A phenylalanine on a β-strand is the landmark of our site, an aromatic ring with a proline and a leucine nearby and a glycine-rich loop to one side. It belongs to NADPH-dependent 7-cyano-7-deazaguanine reductase from an Elusimicrobiota bacterium.

Here is the target: MKSRIYTDKHAVGGLKEKLPVIEVFPNQYPNYEIKVEMPEFTSICPRTGLPDFGVISIRYIPKDWVAELKALKLYLNGYRNMGIFQENATNRILRDFTAAVGPVFCEVVGDFAARGGLTTKVTARYGQEPSLGIHNGQLLSKKS

And our starting design, a 64-residue helical minibinder: GQEEELAEQIRDVLEQGKRDPKYAKSFFRQMVRYGKQIKNKKLKRIFEKLFKKYAKEINKYLNQ

In silico complex, binder last:
Amino acid sequence: MKSRIYTDKHAVGGLKEKLPVIEVFPNQYPNYEIKVEMPEFTSICPRTGLPDFGVISIRYIPKDWVAELKALKLYLNGYRNMGIFQENATNRILRDFTAAVGPVFCEVVGDFAARGGLTTKVTARYGQEPSLGIHNGQLLSKKS
Amino acid sequence: GQEEELAEQIRDVLEQGKRDPKYAKSFFRQMVRYGKQIKNKKLKRIFEKLFKKYAKEINKYLNQ
């Protein structure tokens, strides 16, 4: 009888592998959002050894720090040869990014190419996104 | 194996490309870029074989 729990070493692949540091610089302004997109994100499917291709979007509201883009690109490119499931890659990016940047809010979306007839879109979030209807954004964006 | 999995993926992307050519172009561009950096000889041969097999269809998207 086969276990209902997938226990292969691939399930935890890439969670602890060392990656380049996400450097930051001091944030100078309140109450704004940054969206960074990497349209050609690549990692390796642990089960097949084939590349997983996708788009990684990072949307965040900075507090004290802003991610330095060259460092962030090097960090994201660090996944290129890493055996990691798409869900784990997206969540690790969120965890590493938020640890380095300390944002008010962060959302990482991994939008991955089809594999086996299925497309996968993974959304991971940290913190509280100010509500869109936070009293019509325009008037209440300083509701910080 | 890997060859069968990659062939299936290429065919899926070609089919989706009929409705979303930008998606197919992006995928095949990434596939070409990845294929150039492959160090594993077995995997590299698989990529080269399938690129050759589907060359006309893939290049249709890459040349847009």

That landmark is the target's Phe53. Every structure and outcome you will see is a computed prediction, with no binding measurement behind it. Changes are always made in the binder, and each trial is compared with the best design so far, which we call the parent.

## Trial 1: positions 6 and 12

We begin in helix 1 with L6Y and D12Y. Leu6 rests against target Leu50, while Asp12 hydrogen-bonds to the backbone of target Gly117. Predicted binding is diminished, and we keep the parent. The variant finds no reliable placement; either bulky ring could be responsible.

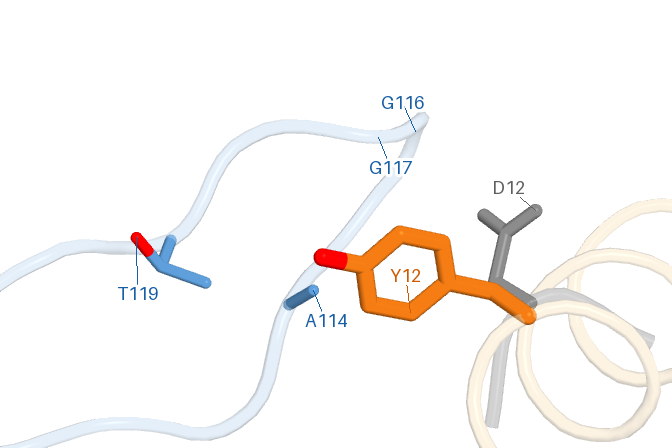
D12Y near target Ala114, Gly116 and Gly117, with the old side chain gray, the new one orange and the target blue. Here and below, any dashes link polar atoms that lie close in one sampled model; only those that persist from model to model count as bonds in the text.

## Trial 2: position 30

Next is Q30H in helix 2, where the glutamine lies against target Glu40 and Phe53. Predicted binding improves, giving us a new parent. Histidine keeps those neighbors, reaches target Phe41, and hydrogen-bonds to Thr42 and the Glu40 backbone. A ring that can both pack and hydrogen-bond probably suits this partly polar surface, even though binder Tyr34 loses touch with target Ile44.

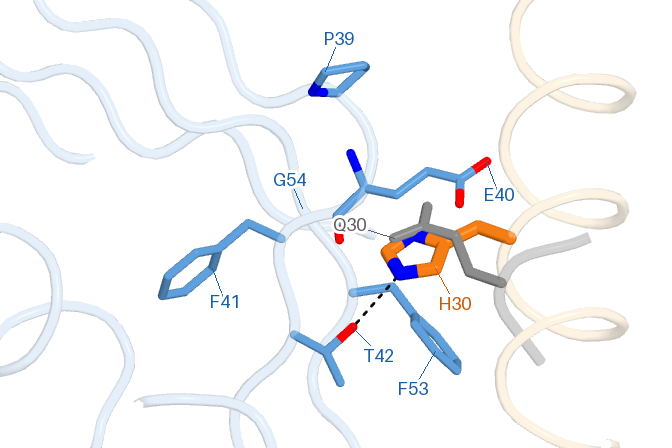
Q30H among target Glu40, Phe41, Thr42 and Phe53.

## Trial 3: position 2

Q2Y replaces a helix 1 glutamine that hydrogen-bonds to the backbone of target Thr48 and touches Leu50. This form is expected to grip much less tightly, so we drop it. Tyrosine leans on both residues but makes no hydrogen bond, suggesting that the amide's bond matters more than added bulk.

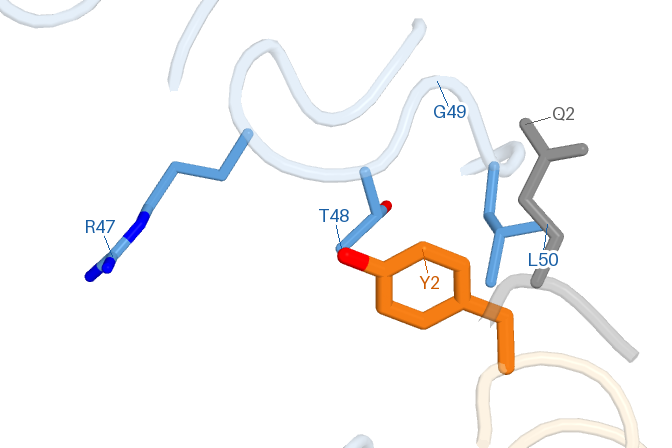
Q2Y beside target Thr48 and Leu50.

## Trial 4: position 43

In helix 3, L43F enlarges a leucine that only grazes target Gly49 and Leu50. The change is likely very detrimental to binding, and the parent stays. Phenylalanine actually settles against target Leu50 and Pro51, so the contacts don't explain the loss.

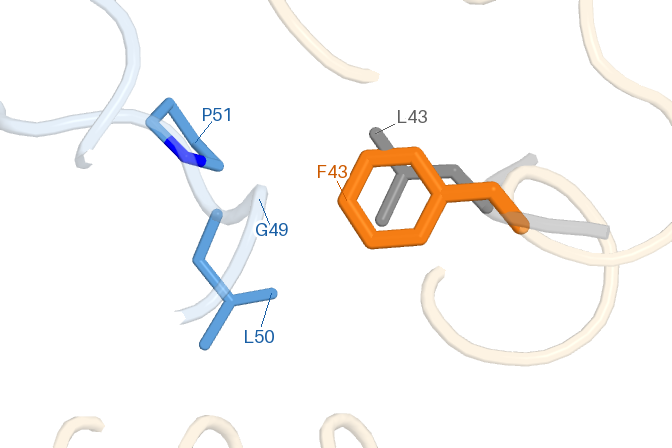
L43F near target Gly49, Leu50 and Pro51.

## Trial 5: positions 29 and 34

Here we examine R29L and Y34F in helix 2. Arg29 forms a salt bridge with target Glu40, and Tyr34 covers target Thr42, Pro51 and Phe53. Binding is predicted to weaken, and neither change is kept. Leucine has no lasting partner, while phenylalanine retains the tyrosine's contacts and adds target Ile44. The lost salt bridge is a plausible cause, though the missing hydroxyl may contribute.

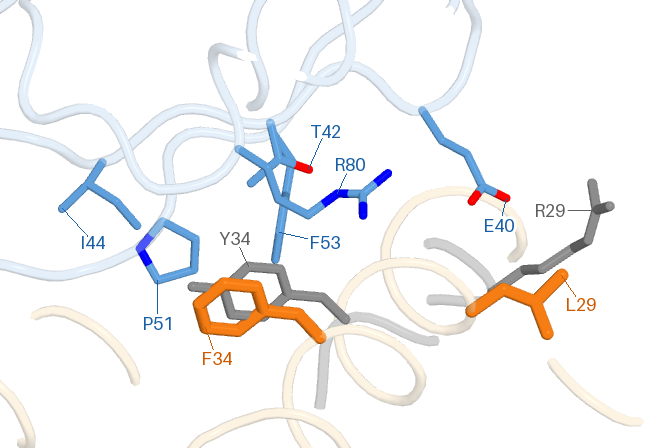
R29L and Y34F with target Glu40, Thr42, Ile44, Pro51 and Phe53.

## Trial 6: position 34

Y34M changes that same tyrosine, over target Thr42, Pro51 and Phe53, on its own. Predicted binding is badly impaired, so Tyr34 stays. Methionine touches the same residues and Arg80 too. Perhaps a flat, rigid ring fits against proline and phenylalanine in a way a flexible chain cannot.

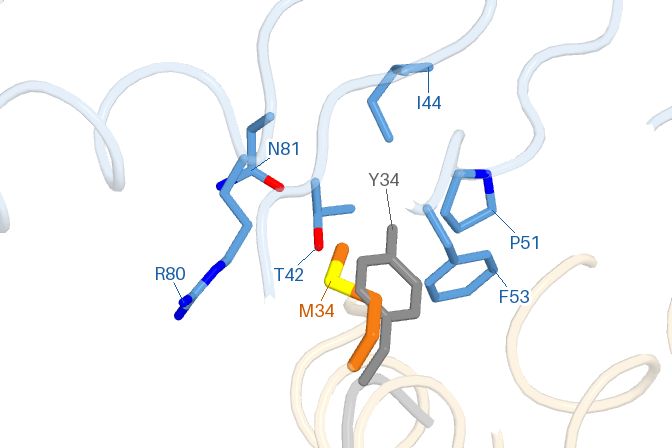
Y34M against target Thr42, Pro51, Phe53 and Arg80.

## Trial 7: positions 6 and 23

Now take L6Q and Y23R. In this parent, Leu6 just brushes target Leu50, and Tyr23 in helix 2 hardly reaches target Ala113 and Ala114. The new form is modelled to grip more tightly and becomes the parent. Gln6 nestles against Leu50, while Arg23 lies on target Val55 and forms a salt bridge with Asp111. Binder Gln9 also trades its bond to target Ala114 for contact with Phe53 and Arg115. The charge pair is an attractive explanation, but we cannot divide the credit.

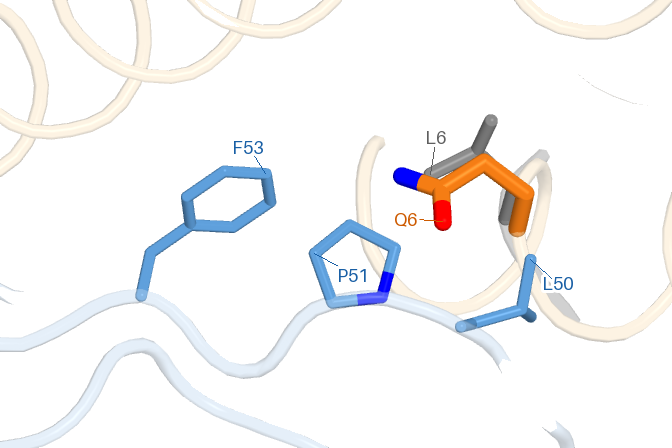
L6Q beside target Leu50, Pro51 and Phe53.

## Trial 8: positions 16 and 27

Q16E alters a helix 1 glutamine that hydrogen-bonds to the backbone of target Ala114 and touches Thr119. With it comes F27M, at a helix 2 ring lying across target Phe53, Gly54, Phe112 and Ala113. The pair is likely very harmful to binding, and we discard it. Glutamate loses hold, methionine keeps only Phe53, and the binder shifts. Losing either the broad ring or the amide might unseat it.

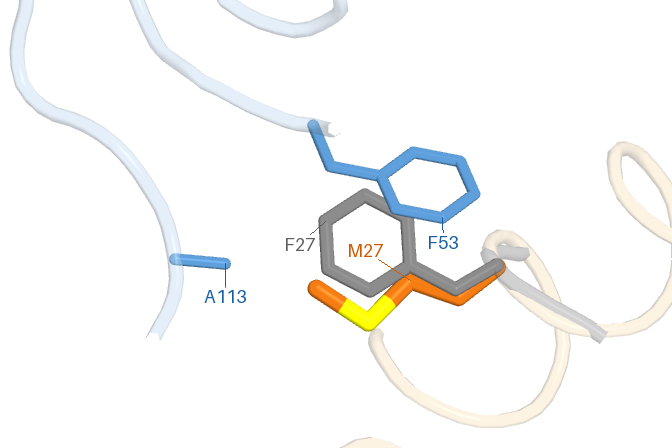
F27M with target Phe53 and Ala113, the old binder overlaid on the new pose.

## Trial 9: positions 8 and 33

Consider E8M and R33H. Glu8 in helix 1 skims target Gly116, and Arg33 in helix 2 forms a salt bridge with target Glu40. Predicted binding falls sharply, leaving the parent in place. No dependable pose emerges. Histidine, shorter and mostly uncharged, may fail to sustain the bridge, although we cannot rule out the methionine.

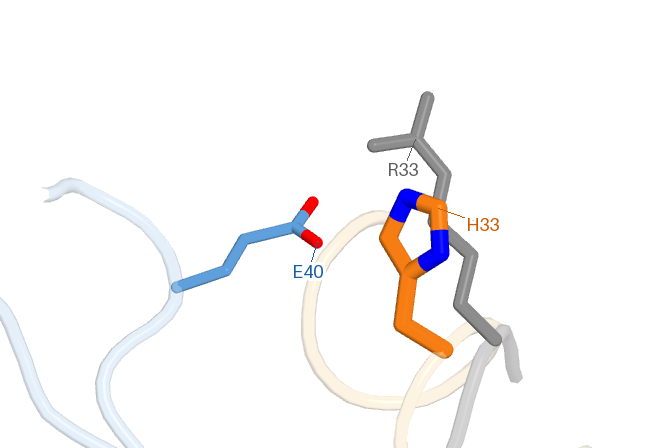
R33H near target Glu40, overlaid on the parent's pose.

## Trial 10: positions 12 and 30

Now come D12T and H30E. Asp12 lies along target Ala114 to Gly116 and hydrogen-bonds to the backbone of Gly116 and Gly117. His30 sits among target Glu40, Phe41 and Phe53, bonded to Thr42. Computed binding is severely impaired, and we keep neither change. The pose is uncertain, but glutamate could repel target Glu40, and threonine may be a poor partner for the glycine loop.

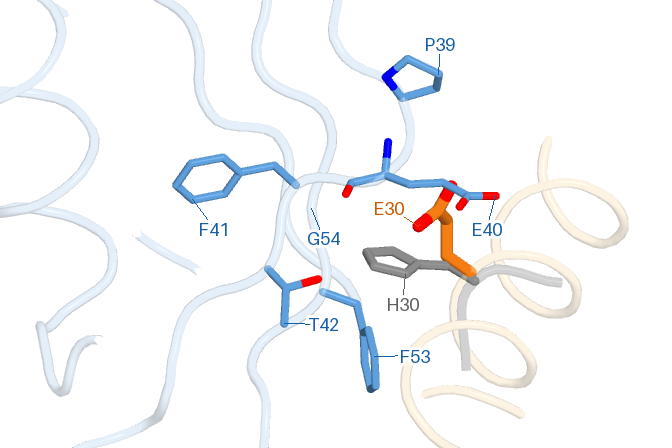
H30E near target Glu40, Phe41, Thr42 and Phe53, overlaid on the parent's pose.

## Trial 11: position 12

D12W changes only the aspartate that bonds to target Gly116 and Gly117. This form is predicted to hold less tightly, so Asp12 remains. Tryptophan rests on target Ala113, Ala114 and Thr119, but the glycine bonds vanish, as does binder Gln16's bond to Ala114. The loop's exposed backbone seems to prefer a small carboxylate over a large ring.

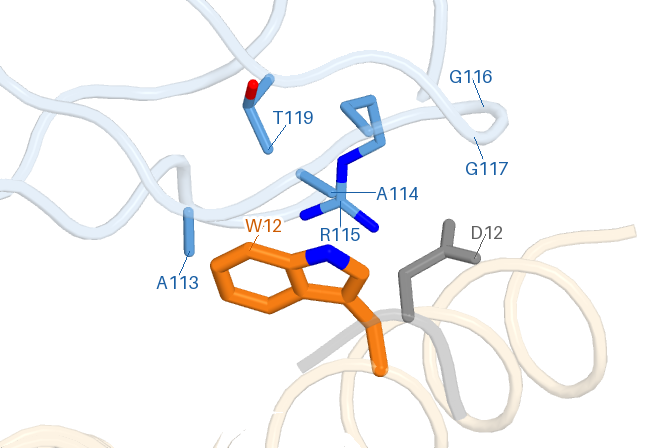
D12W along target Ala113 to Gly117 and Thr119.

## Trial 12: positions 26 and 38

We turn to S26K and I38T. Ser26 in helix 2 scarcely meets target Pro39, and Ile38, in a loop, has no regular partner. Together they are likely beneficial for binding, and both carry forward. Lysine reaches target Val55, while threonine stays off the interface. Binder Gln9 and Arg23 gain hydrogen bonds to the backbone of target Ala114 and Phe112, respectively, as Gln16 releases Ala114. Lysine's long hydrocarbon stem may help, though an indirect effect of threonine is also possible.

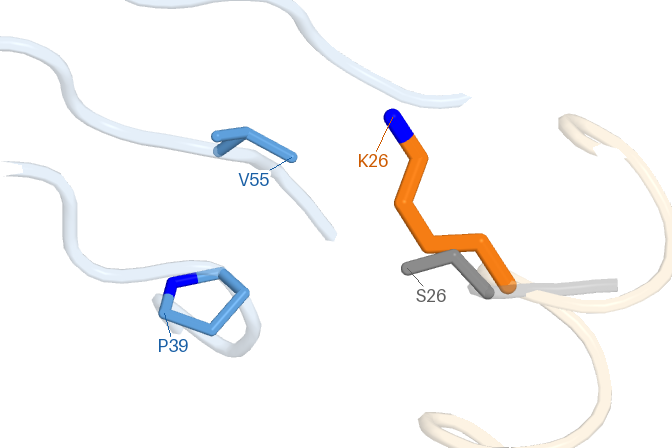
S26K with target Pro39 and Val55.

## Trial 13: position 47

Here we look at F47L, in helix 3, where the ring meets target Pro51 and Phe53. Binding is predicted to be greatly diminished, and the parent stands. Leucine makes no sustained contact, although binder Leu43 now touches target Leu50 and Pro51. The smaller side chain probably cannot span the gap.

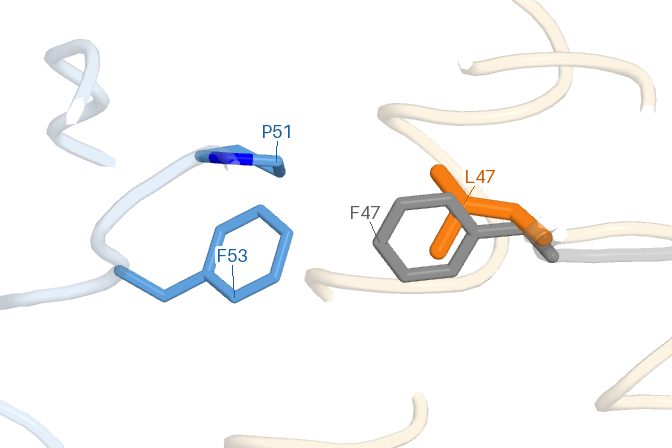
F47L facing target Pro51 and Phe53.

## Trial 14: positions 26 and 47

K26Y and F47I replace the lysine on target Val55 and the ring on target Pro51 and Phe53. Modelled binding suffers heavily, so we set both aside. Tyrosine hydrogen-bonds to the backbone of target Pro39 and touches Phe53, isoleucine keeps only Pro51, and the binder moves. This fits a need for the ring at 47, though tyrosine may share the blame.

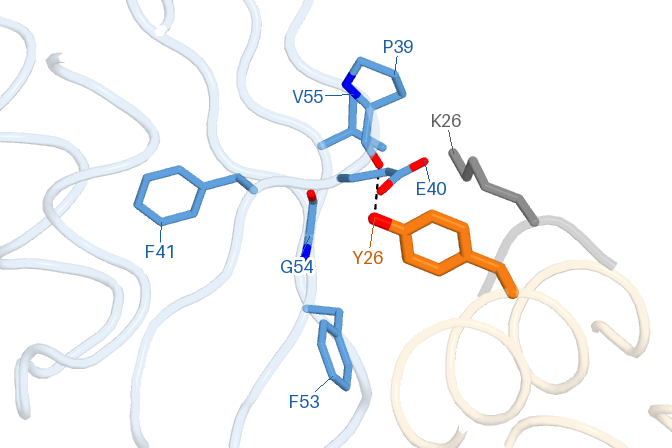
K26Y among target Pro39, Phe53 and Val55.

## Trial 15: positions 33 and 47

R33G removes the arginine paired with target Glu40, and F47R puts a charge in place of the ring on target Pro51 and Phe53. This form is expected to grip far less tightly and is not kept. The binder cannot be placed with confidence. Glycine forfeits the salt bridge and may loosen the helix, while arginine seems ill suited to a nonpolar patch.

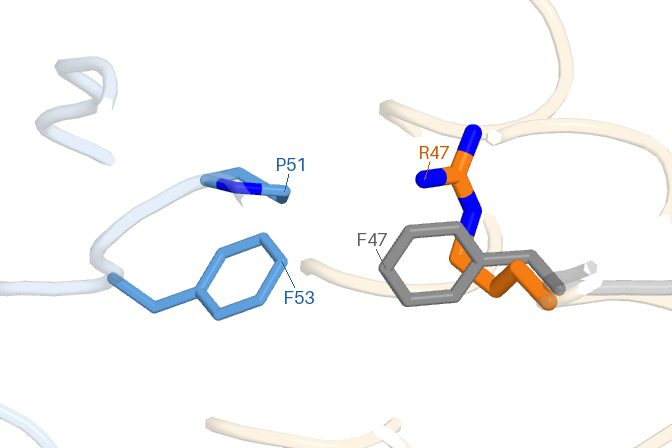
F47R near target Pro51 and Phe53, overlaid on the parent's pose.

## Trial 16: positions 6 and 9

In helix 1, Q6N shortens the glutamine on target Leu50, and Q9F replaces one that hydrogen-bonds to target Arg115 and the Ala114 backbone. The pair is likely strongly detrimental to binding, so the parent remains. Asparagine hardly reaches Leu50, and phenylalanine lies against target Phe53 and Arg115 without those bonds. Binder Gln2 and Gln37 also lose their bonds to target Thr48 and Arg80. The added packing apparently cannot repay these losses.

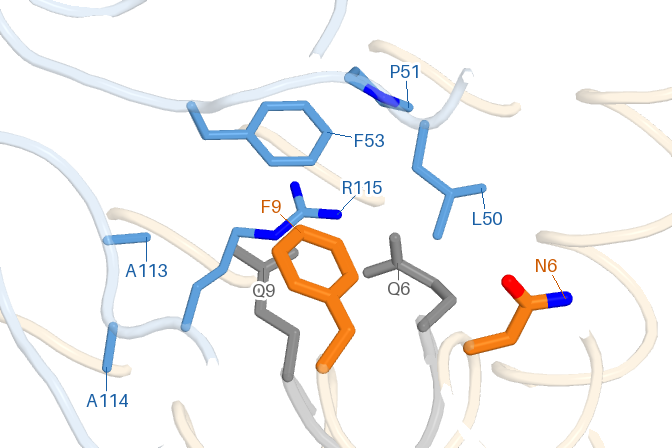
Q6N and Q9F with target Leu50, Phe53, Ala114 and Arg115.

## What the target wants

The best design comes from trial 12 and carries L6Q, Y23R, S26K, Q30H and I38T. It has a confidently modelled interface and is predicted to bind far better than the start.

Its sequence is: GQEEEQAEQIRDVLEQGKRDPKRAKKFFRHMVRYGKQTKNKKLKRIFEKLFKKYAKEINKYLNQ

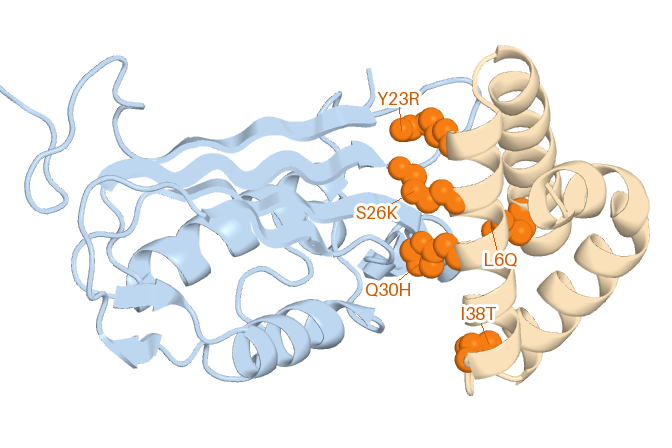
The whole final complex, target pale blue and binder pale orange, with side chains that differ from the start as orange spheres.

The predictions favor aromatic rings around target Phe53 and Pro51: binder Phe27, Tyr34 and Phe47, with Met31 alongside. The evidence is cleanest at 34 and 47, where single changes remove the ring. Beside them, His30 offers both packing and hydrogen bonding.

Around that center, they favor polar side chains that reach a partner. Binder Gln2, Gln9 and Asp12 bond to the target's loop backbone, and Gln37 to its Arg80. Binder Arg23 and Arg33 answer target Asp111 and Glu40, while the long chains of Gln6 and Lys26 reach target Leu50 and Val55. Several of these are tested only in pairs, so their individual worth is less certain.

They advise against shrinking the central rings, removing positive charge near target Glu40, enlarging Leu43, or trading the hydrogen bonds of helix 1 for aromatic bulk. On this target, touching more residues is not enough to improve predicted binding.